Substitutions in a minibinder against an ACT domain protein

The target was an ACT domain-containing protein from Alphaproteobacteria. The site lay along its beta strands and took in a short stretch of helix and the neighboring loops, one of them rich in aspartate.

Target sequence: MSVSPMSVSSVLSTDLSAGADHPAAGDPVLAHFRLTALADPNMLSRLLEHFAKRSLVPERWLSQRVDDTDGDLLQVEAECHLRDADTAQYVGRCLAQIPGVTGCVVLTG

The starting design, a helical minibinder of 68 residues: QSFLALYERGLREAARRRPELEPQVYGNLYLALSPEEQRALDEERRTNPRLRELYRQFMRRVRARAAQ

Computed backbone of the complex, before any changes:
């Protein structure tokens, strides 16, 4: 019978039991991030720290400085495999809250 | 034009509801546009005094927050 005791596992997640009966949540997803931000000297390091603190190295990172009428902006594209789509959206929300980020969209599909 | 009007309305609505996210409305709308639409918005910003002033005020706020 494939009825999963997922509810038991999720309730007892602090138990640190062996995960032999942990149902997998699914495969990692490839997340695509597109951002715009102020071209401040620390902006790239701030963005990358959100990946580094999760022990992630994006598979692709492209940053470009672009002219703007009120000061240069930084455009960033990144690709990274993440645990699931919810994690990708959460990381995107964290990035969007960094002061100086002017736009952040995340796609997982 | 109509997407400019939607853009201006979106900025005002975001400032009313969640002023800390006002920068995101501009950036997210811009990122959702096609390259052709982005070029049209960039040109309109150069030639429309109302949009130019709105954008300058928005960017001033972004810079002020980033300097904190």
């Amino acid at each position: 019978m494939s009825v999963s005791p997922m509810s038991v596992s999720s309730v007892l997640s602090t138990d640190l039991s062996a995960g032999a009966d942990h149902p997998a949540a699914g495969d990692p997803v490839l997340a695509h991030f597109r951002l715009t931000a102020l071209a401040d000297p620390n902006m790239l390091s701030r963005l990358l720290e959100h990946f580094a603190k999760r022990s992630l190295v994006p598979e692709r990172w492209l940053s470009q400085r672009v002219d703007d009428t009120d000061g240069d902006l930084l455009q960033v594209e990144a690709e990274c495999h993440l645990r699931d789509a919810d994690t990708a959206q959460y990381v995107g929300r964290c990035l969007a809250q960094i002061p100086g980020v002017t736009g952040c969209v995340v796609l997982t599909g | 034009q109509s997407f400019l009007a939607l853009y201006e309305r979106g900025l005002r609505e975001a400032a009313r509801r969640r002023p800390e996210l006002e920068p995101q409305v501009y950036g997210n709308l811009y990122l959702a546009l096609s390259p052709e639409e982005q070029r049209a918005l960039d040109e309109e910003r150069r030639t429309n005094p109302r949009l130019r002033e709105l954008y300058r005020q928005f960017m001033r706020r972004v810079r002020a927050r980033a300097a904190q």

All structures and outcomes here were computed, so they describe the predicted quality of an interface and were never tested by experiment.

At the start, the binder's second helix met the target backbone through Gln24, Gly27, Asn28 and Leu31. Binder Arg45 and Tyr55 faced the target's acidic loop around Asp68 and Asp70, while binder Val62, Arg63 and Ala66 covered a patch around target Leu38 and Pro99. Each mutant was built on and compared with the template, meaning the best design up to that point.

Arg45Leu replaced an arginine in the binder's third helix that formed a salt bridge with target Asp68 and a hydrogen bond with Thr69. The mutant underperformed the template in silico. Leucine found no lasting partner, the pose shifted, and binder Met59 left target Asp70. The lost charge pairing was the likely cost.

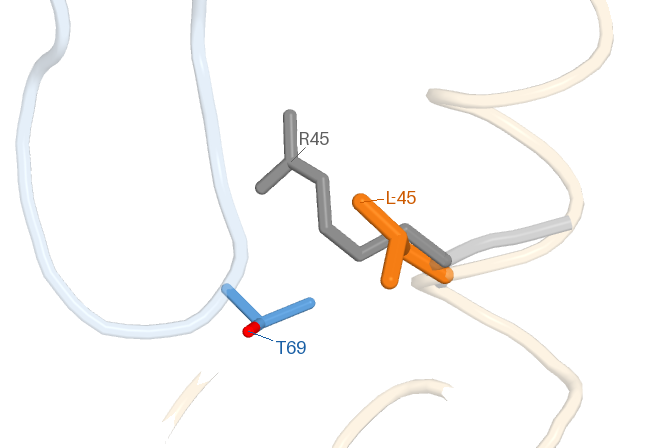
Arg45Leu beside target Thr69, with the old side chain in gray, the new one in orange and target residues in blue. In every panel, a dashed line is a polar contact in that particular model; a bond that most other predictions lack is treated as absent in the text.

Val62Arg changed a valine in the fourth helix that nestled against target Leu38, Gly100 and Thr102. In silico, this mutant underperformed by a wide margin. It could not be placed reliably on the target, so there were no new contacts to interpret. A long, charged side chain probably did not fit a space suited to a small nonpolar one.

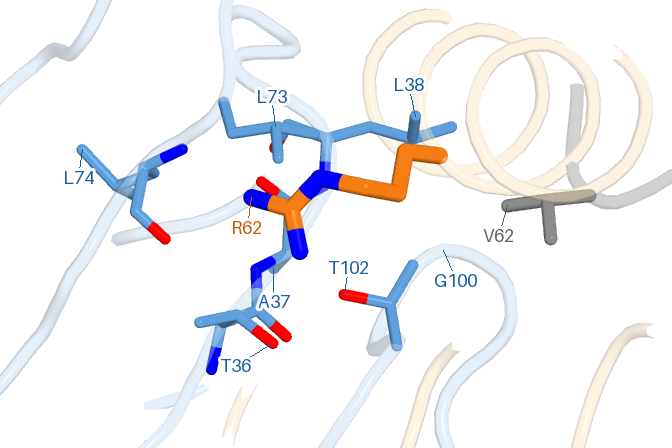
Val62Arg overlaid on the template's pose, among target residues including Leu38, Gly100 and Thr102.

Arg45Thr put a small polar residue in place of the arginine that reached target Asp68 and Thr69. It underperformed in silico. Like leucine, threonine made no persistent contact, and the binder moved. Polarity alone apparently could not stand in for arginine's length and positive charge.

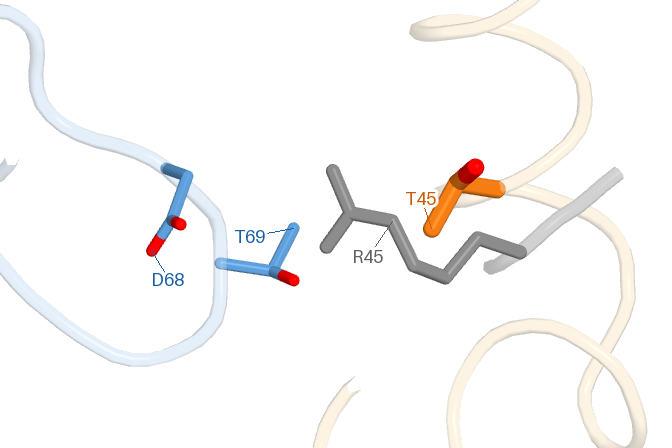
Arg45Thr with target Asp68 and Thr69.

Gln24Asn shortened an amide side chain in the second helix that rested on target Ala96 and hydrogen-bonded to the backbone of Ala96 and Val101. The mutant greatly outperformed the starting design in silico and became the template. Asparagine kept those contacts and added a bond to the backbone of target Thr102. Farther away, binder Glu13 met target Val8, and binder Arg18 met target Arg93. The shorter, less flexible side chain may have let the helix sit more snugly against the target backbone.

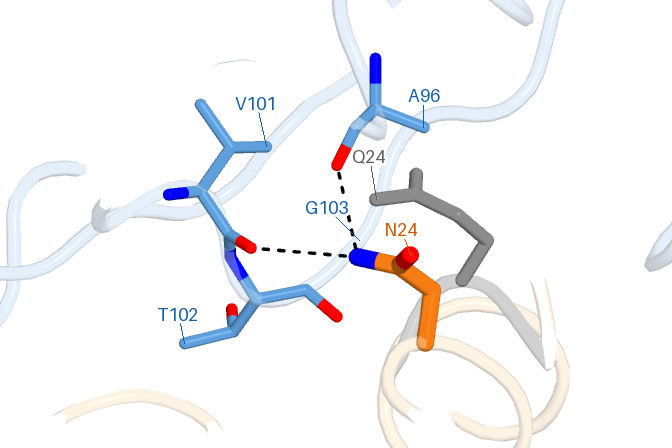
Gln24Asn with target Ala96, Val101, Thr102 and Gly103.

Leu6Arg introduced a charge into the first helix, where leucine only grazed target Val8. The result underperformed badly in silico. Arginine held no contact, and the pose shifted, taking binder Arg9 and Glu13 off target Val8 and bringing binder Arg65 to the backbone of target Gln97. The effect seemed indirect, and the contacts did not explain its size.

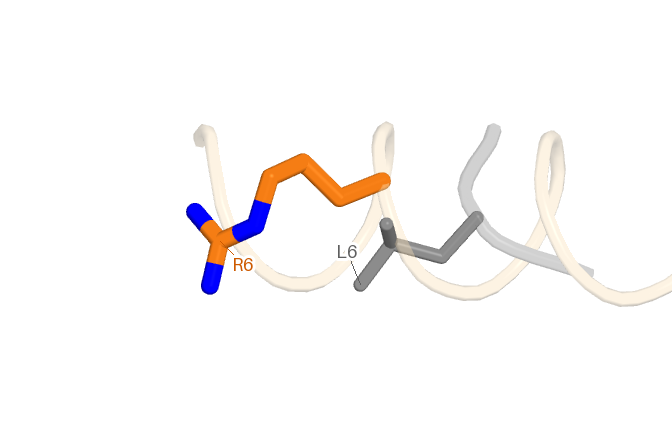
Leu6Arg, with no target residue near enough to draw.

Leu41Ala trimmed a third-helix leucine that had no regular contact with the target. This mutant performed on a par with the template in silico and was not kept. Alanine was equally uninvolved, and peripheral contacts with target Arg93 and Gln97 disappeared at no evident cost.

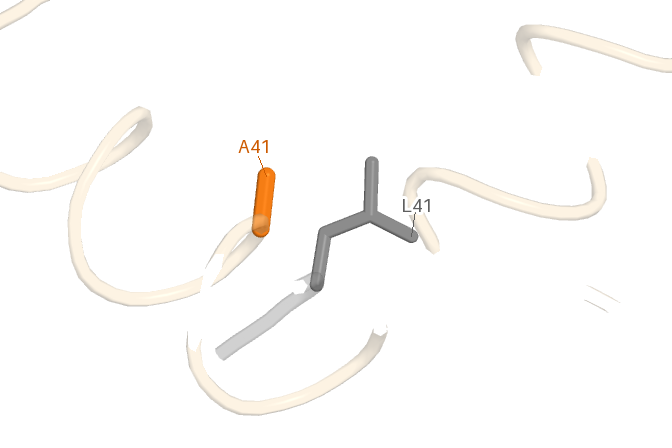
Leu41Ala, with no target residue in drawing range.

Asn24Glu exchanged the amide bonded to the backbone of target Ala96, Val101 and Thr102 for a longer, acidic side chain. It heavily underperformed the template in silico. Glutamate merely brushed Ala96 and Thr102, and the hydrogen bonds were gone. A carboxylate cannot donate a hydrogen bond to a backbone carbonyl, which, together with the extra length, probably made it a poor match.

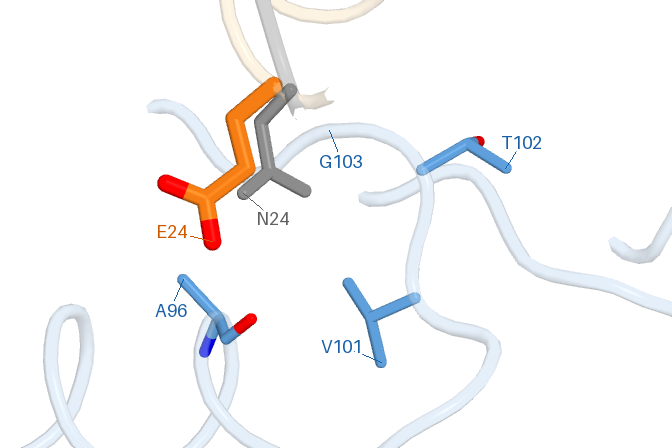
Asn24Glu near target Ala96, Val101, Thr102 and Gly103.

Met59Leu altered a fourth-helix methionine in loose contact with target Leu38, Asp70, Leu73 and Thr102. In silico, the mutant underperformed. Leucine stayed lightly against the first three but no longer reached Thr102, and binder Leu21 lost target Arg93 and Gln97, although other contacts appeared. A shorter, branched side chain may have adapted less well to the edge of the acidic loop.

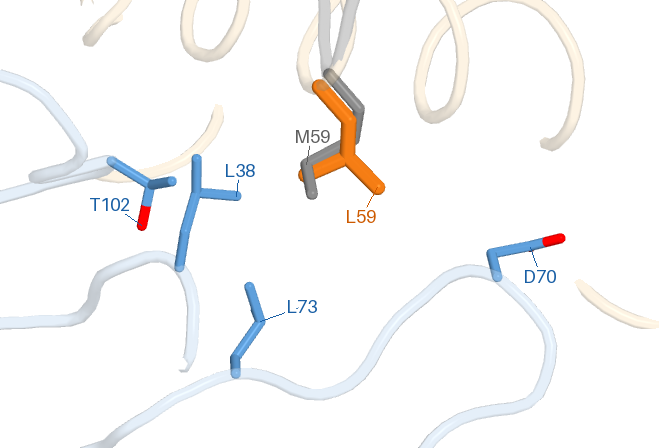
Met59Leu among target Leu38, Asp70, Leu73 and Thr102.

Tyr55Asn removed a fourth-helix tyrosine that lay across target Asp68 and Asp70 and hydrogen-bonded to Asp68. This substitution underperformed severely in silico. Asparagine made only glancing contact with the two aspartates, and the pose changed. It was presumably too short to supply either the ring's broad surface or a donor where the hydroxyl had been.

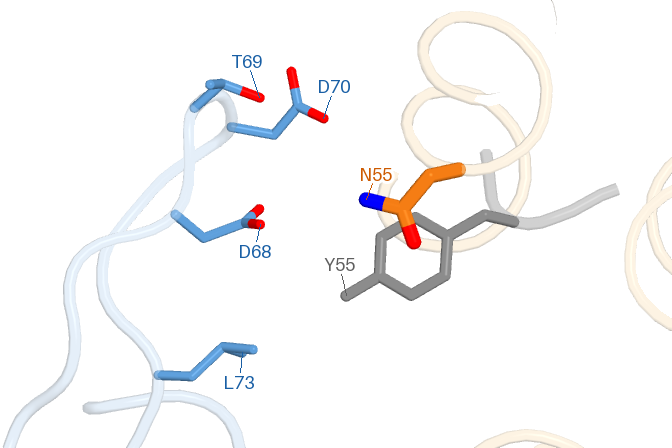
Tyr55Asn facing target Asp68, Thr69, Asp70 and Leu73.

Leu29Ala cut back a second-helix leucine that leaned on Val11, near the target's N terminus. The mutant underperformed in silico, and the gap was large. Alanine did not engage the target, and the binder shifted away from target Val8, though its Arg56 gained a salt bridge with target Asp70. Leucine's bulk may have mattered for hydrophobic contact, for the binder's own fold, or for both.

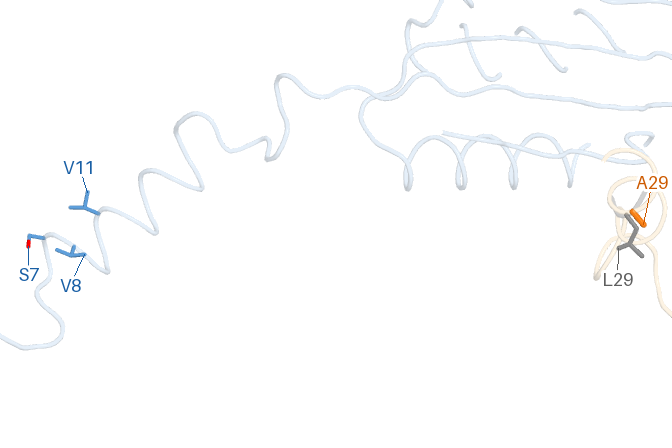
Leu29Ala with target Ser7, Val8 and Val11.

Leu21Trp enlarged a second-helix residue that sat against target Leu12, Arg93 and Gln97. In silico, it roughly matched the template, which stayed in place. Tryptophan contacted target Leu12 and Ser13, and binder Glu13 and Arg17 gained hydrogen bonds to target Ser9. Meanwhile, contact with target Arg93 fell away and binder Asn24 lost its bond to target Thr102. The gains and losses may have cancelled.

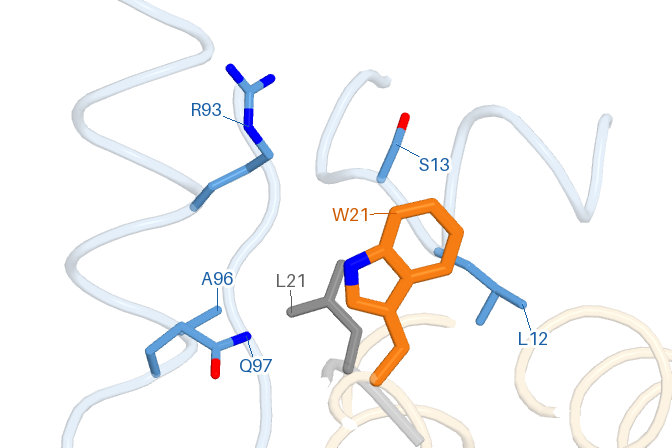
Leu21Trp with target Leu12, Ser13, Arg93, Ala96 and Gln97.

Leu6Arg and Leu21Met were made together, replacing the leucine that skimmed target Val8 and the one against target Leu12, Arg93 and Gln97. The pair markedly underperformed in silico. Neither new side chain maintained a contact, and the pose moved. The result resembled that of Leu6Arg alone, so methionine evidently offered no rescue, though its own effect was not isolated.

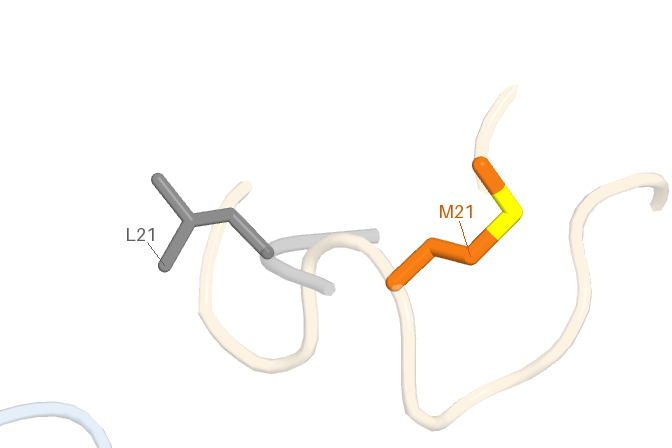
Leu21Met in the double mutant, with no target residue close enough to show.

Arg18Leu replaced a binder loop arginine that lay against target Arg93 despite their like charges. The mutant underperformed by a large margin in silico. Leucine made no stable contact, the pose shifted, and contacts with target Val8 and Gln97 were lost. Any relief from repulsion was apparently outweighed, perhaps because arginine had helped to position the binder's loop.

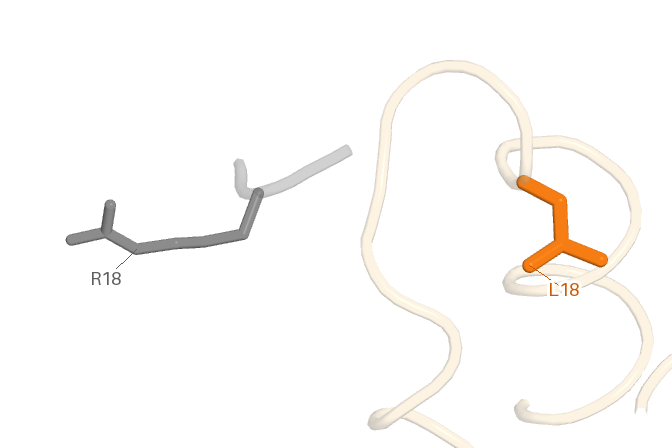
Arg18Leu, with no target residue sufficiently near to appear.

Met59Arg placed a positive charge where methionine lightly met target Leu38, Asp70, Leu73 and Thr102. It came out about level with the template in silico and was not carried forward. Arginine formed a salt bridge with target Asp68, bonded to the backbone of Asp70 and Gly71, and lay along Asp70 and Leu73. However, binder Arg63 traded its bond to the target Asp70 backbone for a salt bridge with Asp40, and binder Asn24 no longer rested on target Ala96. A long, flexible side chain seemed acceptable here, but the extra polar contacts brought no net gain.

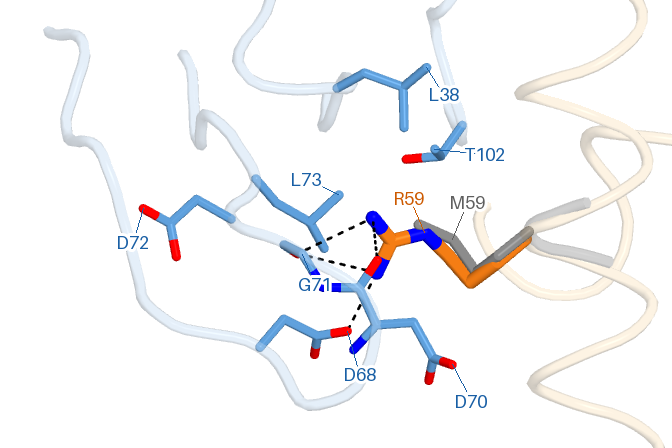
Met59Arg beside target residues including Asp68, Asp70, Gly71 and Leu73.

Leu6Arg and Leu41Ala were combined, removing one leucine that grazed target Val8 and another with no consistent target contact. The double mutant outperformed the template in silico, and both substitutions were carried forward. Neither new residue engaged the target. In the shifted pose, binder Gly27 made a backbone-to-backbone hydrogen bond with target Thr102 and binder Leu31 regained target Thr36, while contacts with target Val8 were lost. Separately, Leu6Arg had been very costly and Leu41Ala neutral, so the benefit appeared to depend on the combination. Similar contact changes had occurred in mutants that underperformed, leaving the cause unclear.

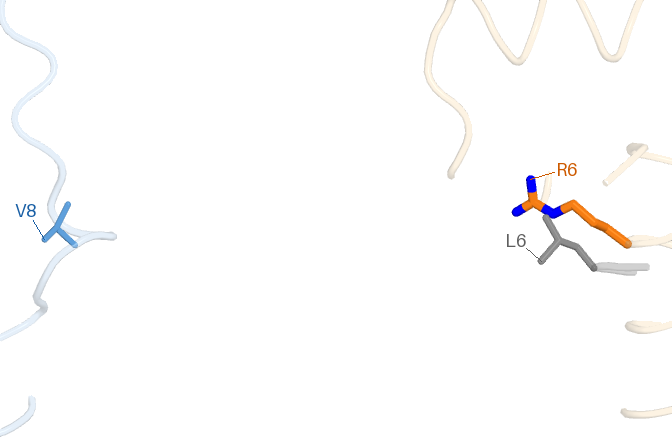
Leu6Arg in the mutant also carrying Leu41Ala, with target Val8.

Phe58His swapped a fourth-helix phenylalanine resting on target Thr102 for a smaller, more polar ring. In silico, this mutant outperformed the template and replaced it. Histidine touched Thr102 only lightly, and no other contacts changed. A polar ring may have suited this position better, but the contacts offered no explanation.

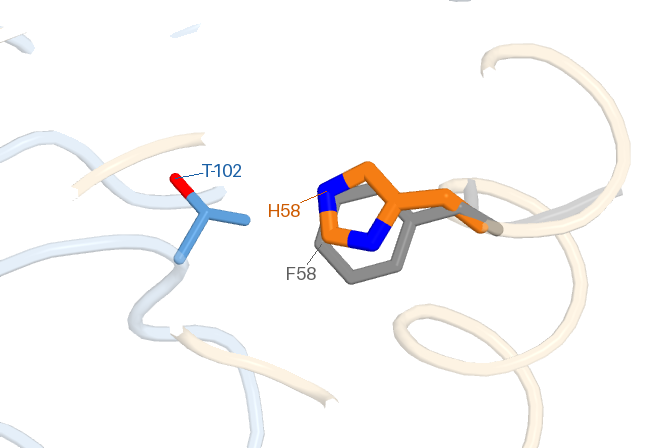
Phe58His next to target Thr102.

Leu31Glu put an acid in the second helix, where leucine lay over target Arg34, Leu35, Thr36, Gly103, Cys104 and Val105 and made a backbone hydrogen bond to Arg34. It underperformed sharply in silico. Glutamate kept the backbone bond and much of the packing, and it hydrogen-bonded to Thr36. Elsewhere, binder Gly27 lost its bond to target Thr102 and binder Tyr55 came off target Asp70. Partly burying a charge against the strands probably cost more than the new bond returned.

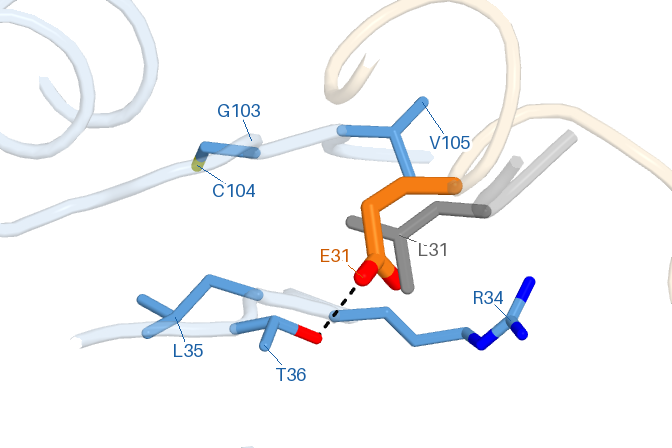
Leu31Glu over target Arg34, Leu35, Thr36, Gly103, Cys104 and Val105.

Leu33Ala and Arg56Lys changed a binder loop leucine that brushed target Arg34 and a fourth-helix arginine salt-bridged to target Asp70. The mutant performed much like the template in silico, and neither substitution was kept. Alanine lost touch with the target, and lysine only skimmed Asp70. Both original contacts looked dispensable, although the two effects could not be separated.

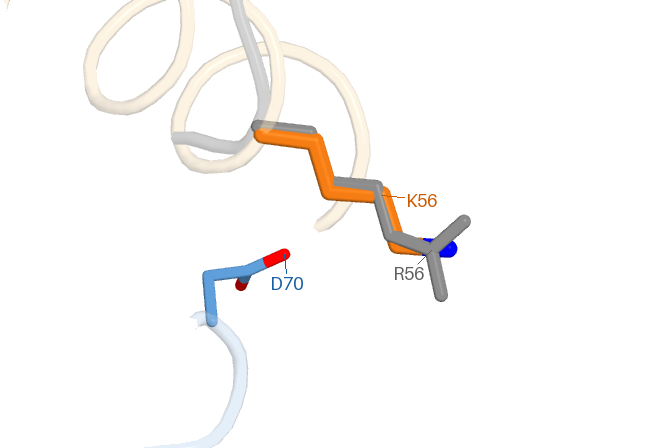
Arg56Lys in the double mutant, with target Asp70.

The best design overall carried Leu6Arg, Gln24Asn, Leu41Ala and Phe58His. It far outperformed the starting design in silico, and its interface was predicted with confidence.

Its sequence: QSFLARYERGLREAARRRPELEPNVYGNLYLALSPEEQRAADEERRTNPRLRELYRQHMRRVRARAAQ

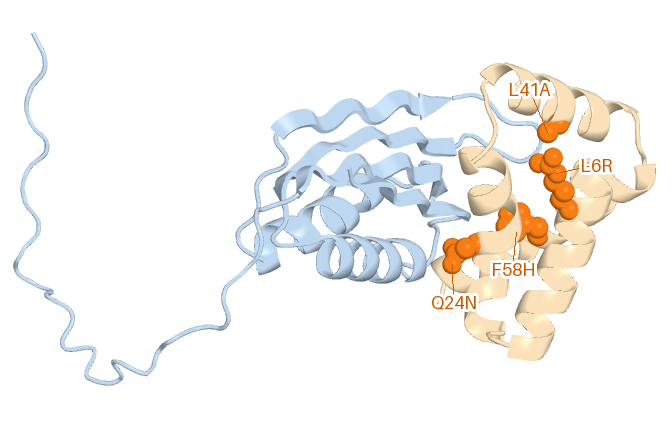
The whole final complex, with the target in pale blue, the binder in pale orange and side chains that differ from the start as orange spheres.

The predictions favored a binder that met this target's backbone with short amides and covered its strands with nonpolar side chains. In the second helix, that meant Asn24 bonded to target Ala96 and Val101, Gly27 to target Thr102 and Asn28 to target Cys104, with Leu31 lying across the strands. In the fourth helix, a compact Val62 suited the patch around target Leu38, supported by binder Arg63 and Ala66. Binder positions 27, 28, 63 and 66 were never varied, so their roles rested on the modelled contacts alone.

At the acidic loop, the predictions favored side chains able to reach target Asp68: a positive arginine at binder position 45 and a hydrogen-bonding aromatic ring at 55, with a flexible methionine or arginine at 59. They also preferred histidine to phenylalanine at 58, and accepted arginine at 6 only alongside alanine at 41. They disfavored an acid at 24 or 31, a bulky charged residue at 62, and the smaller replacements tried at 18, 29, 45 and 55.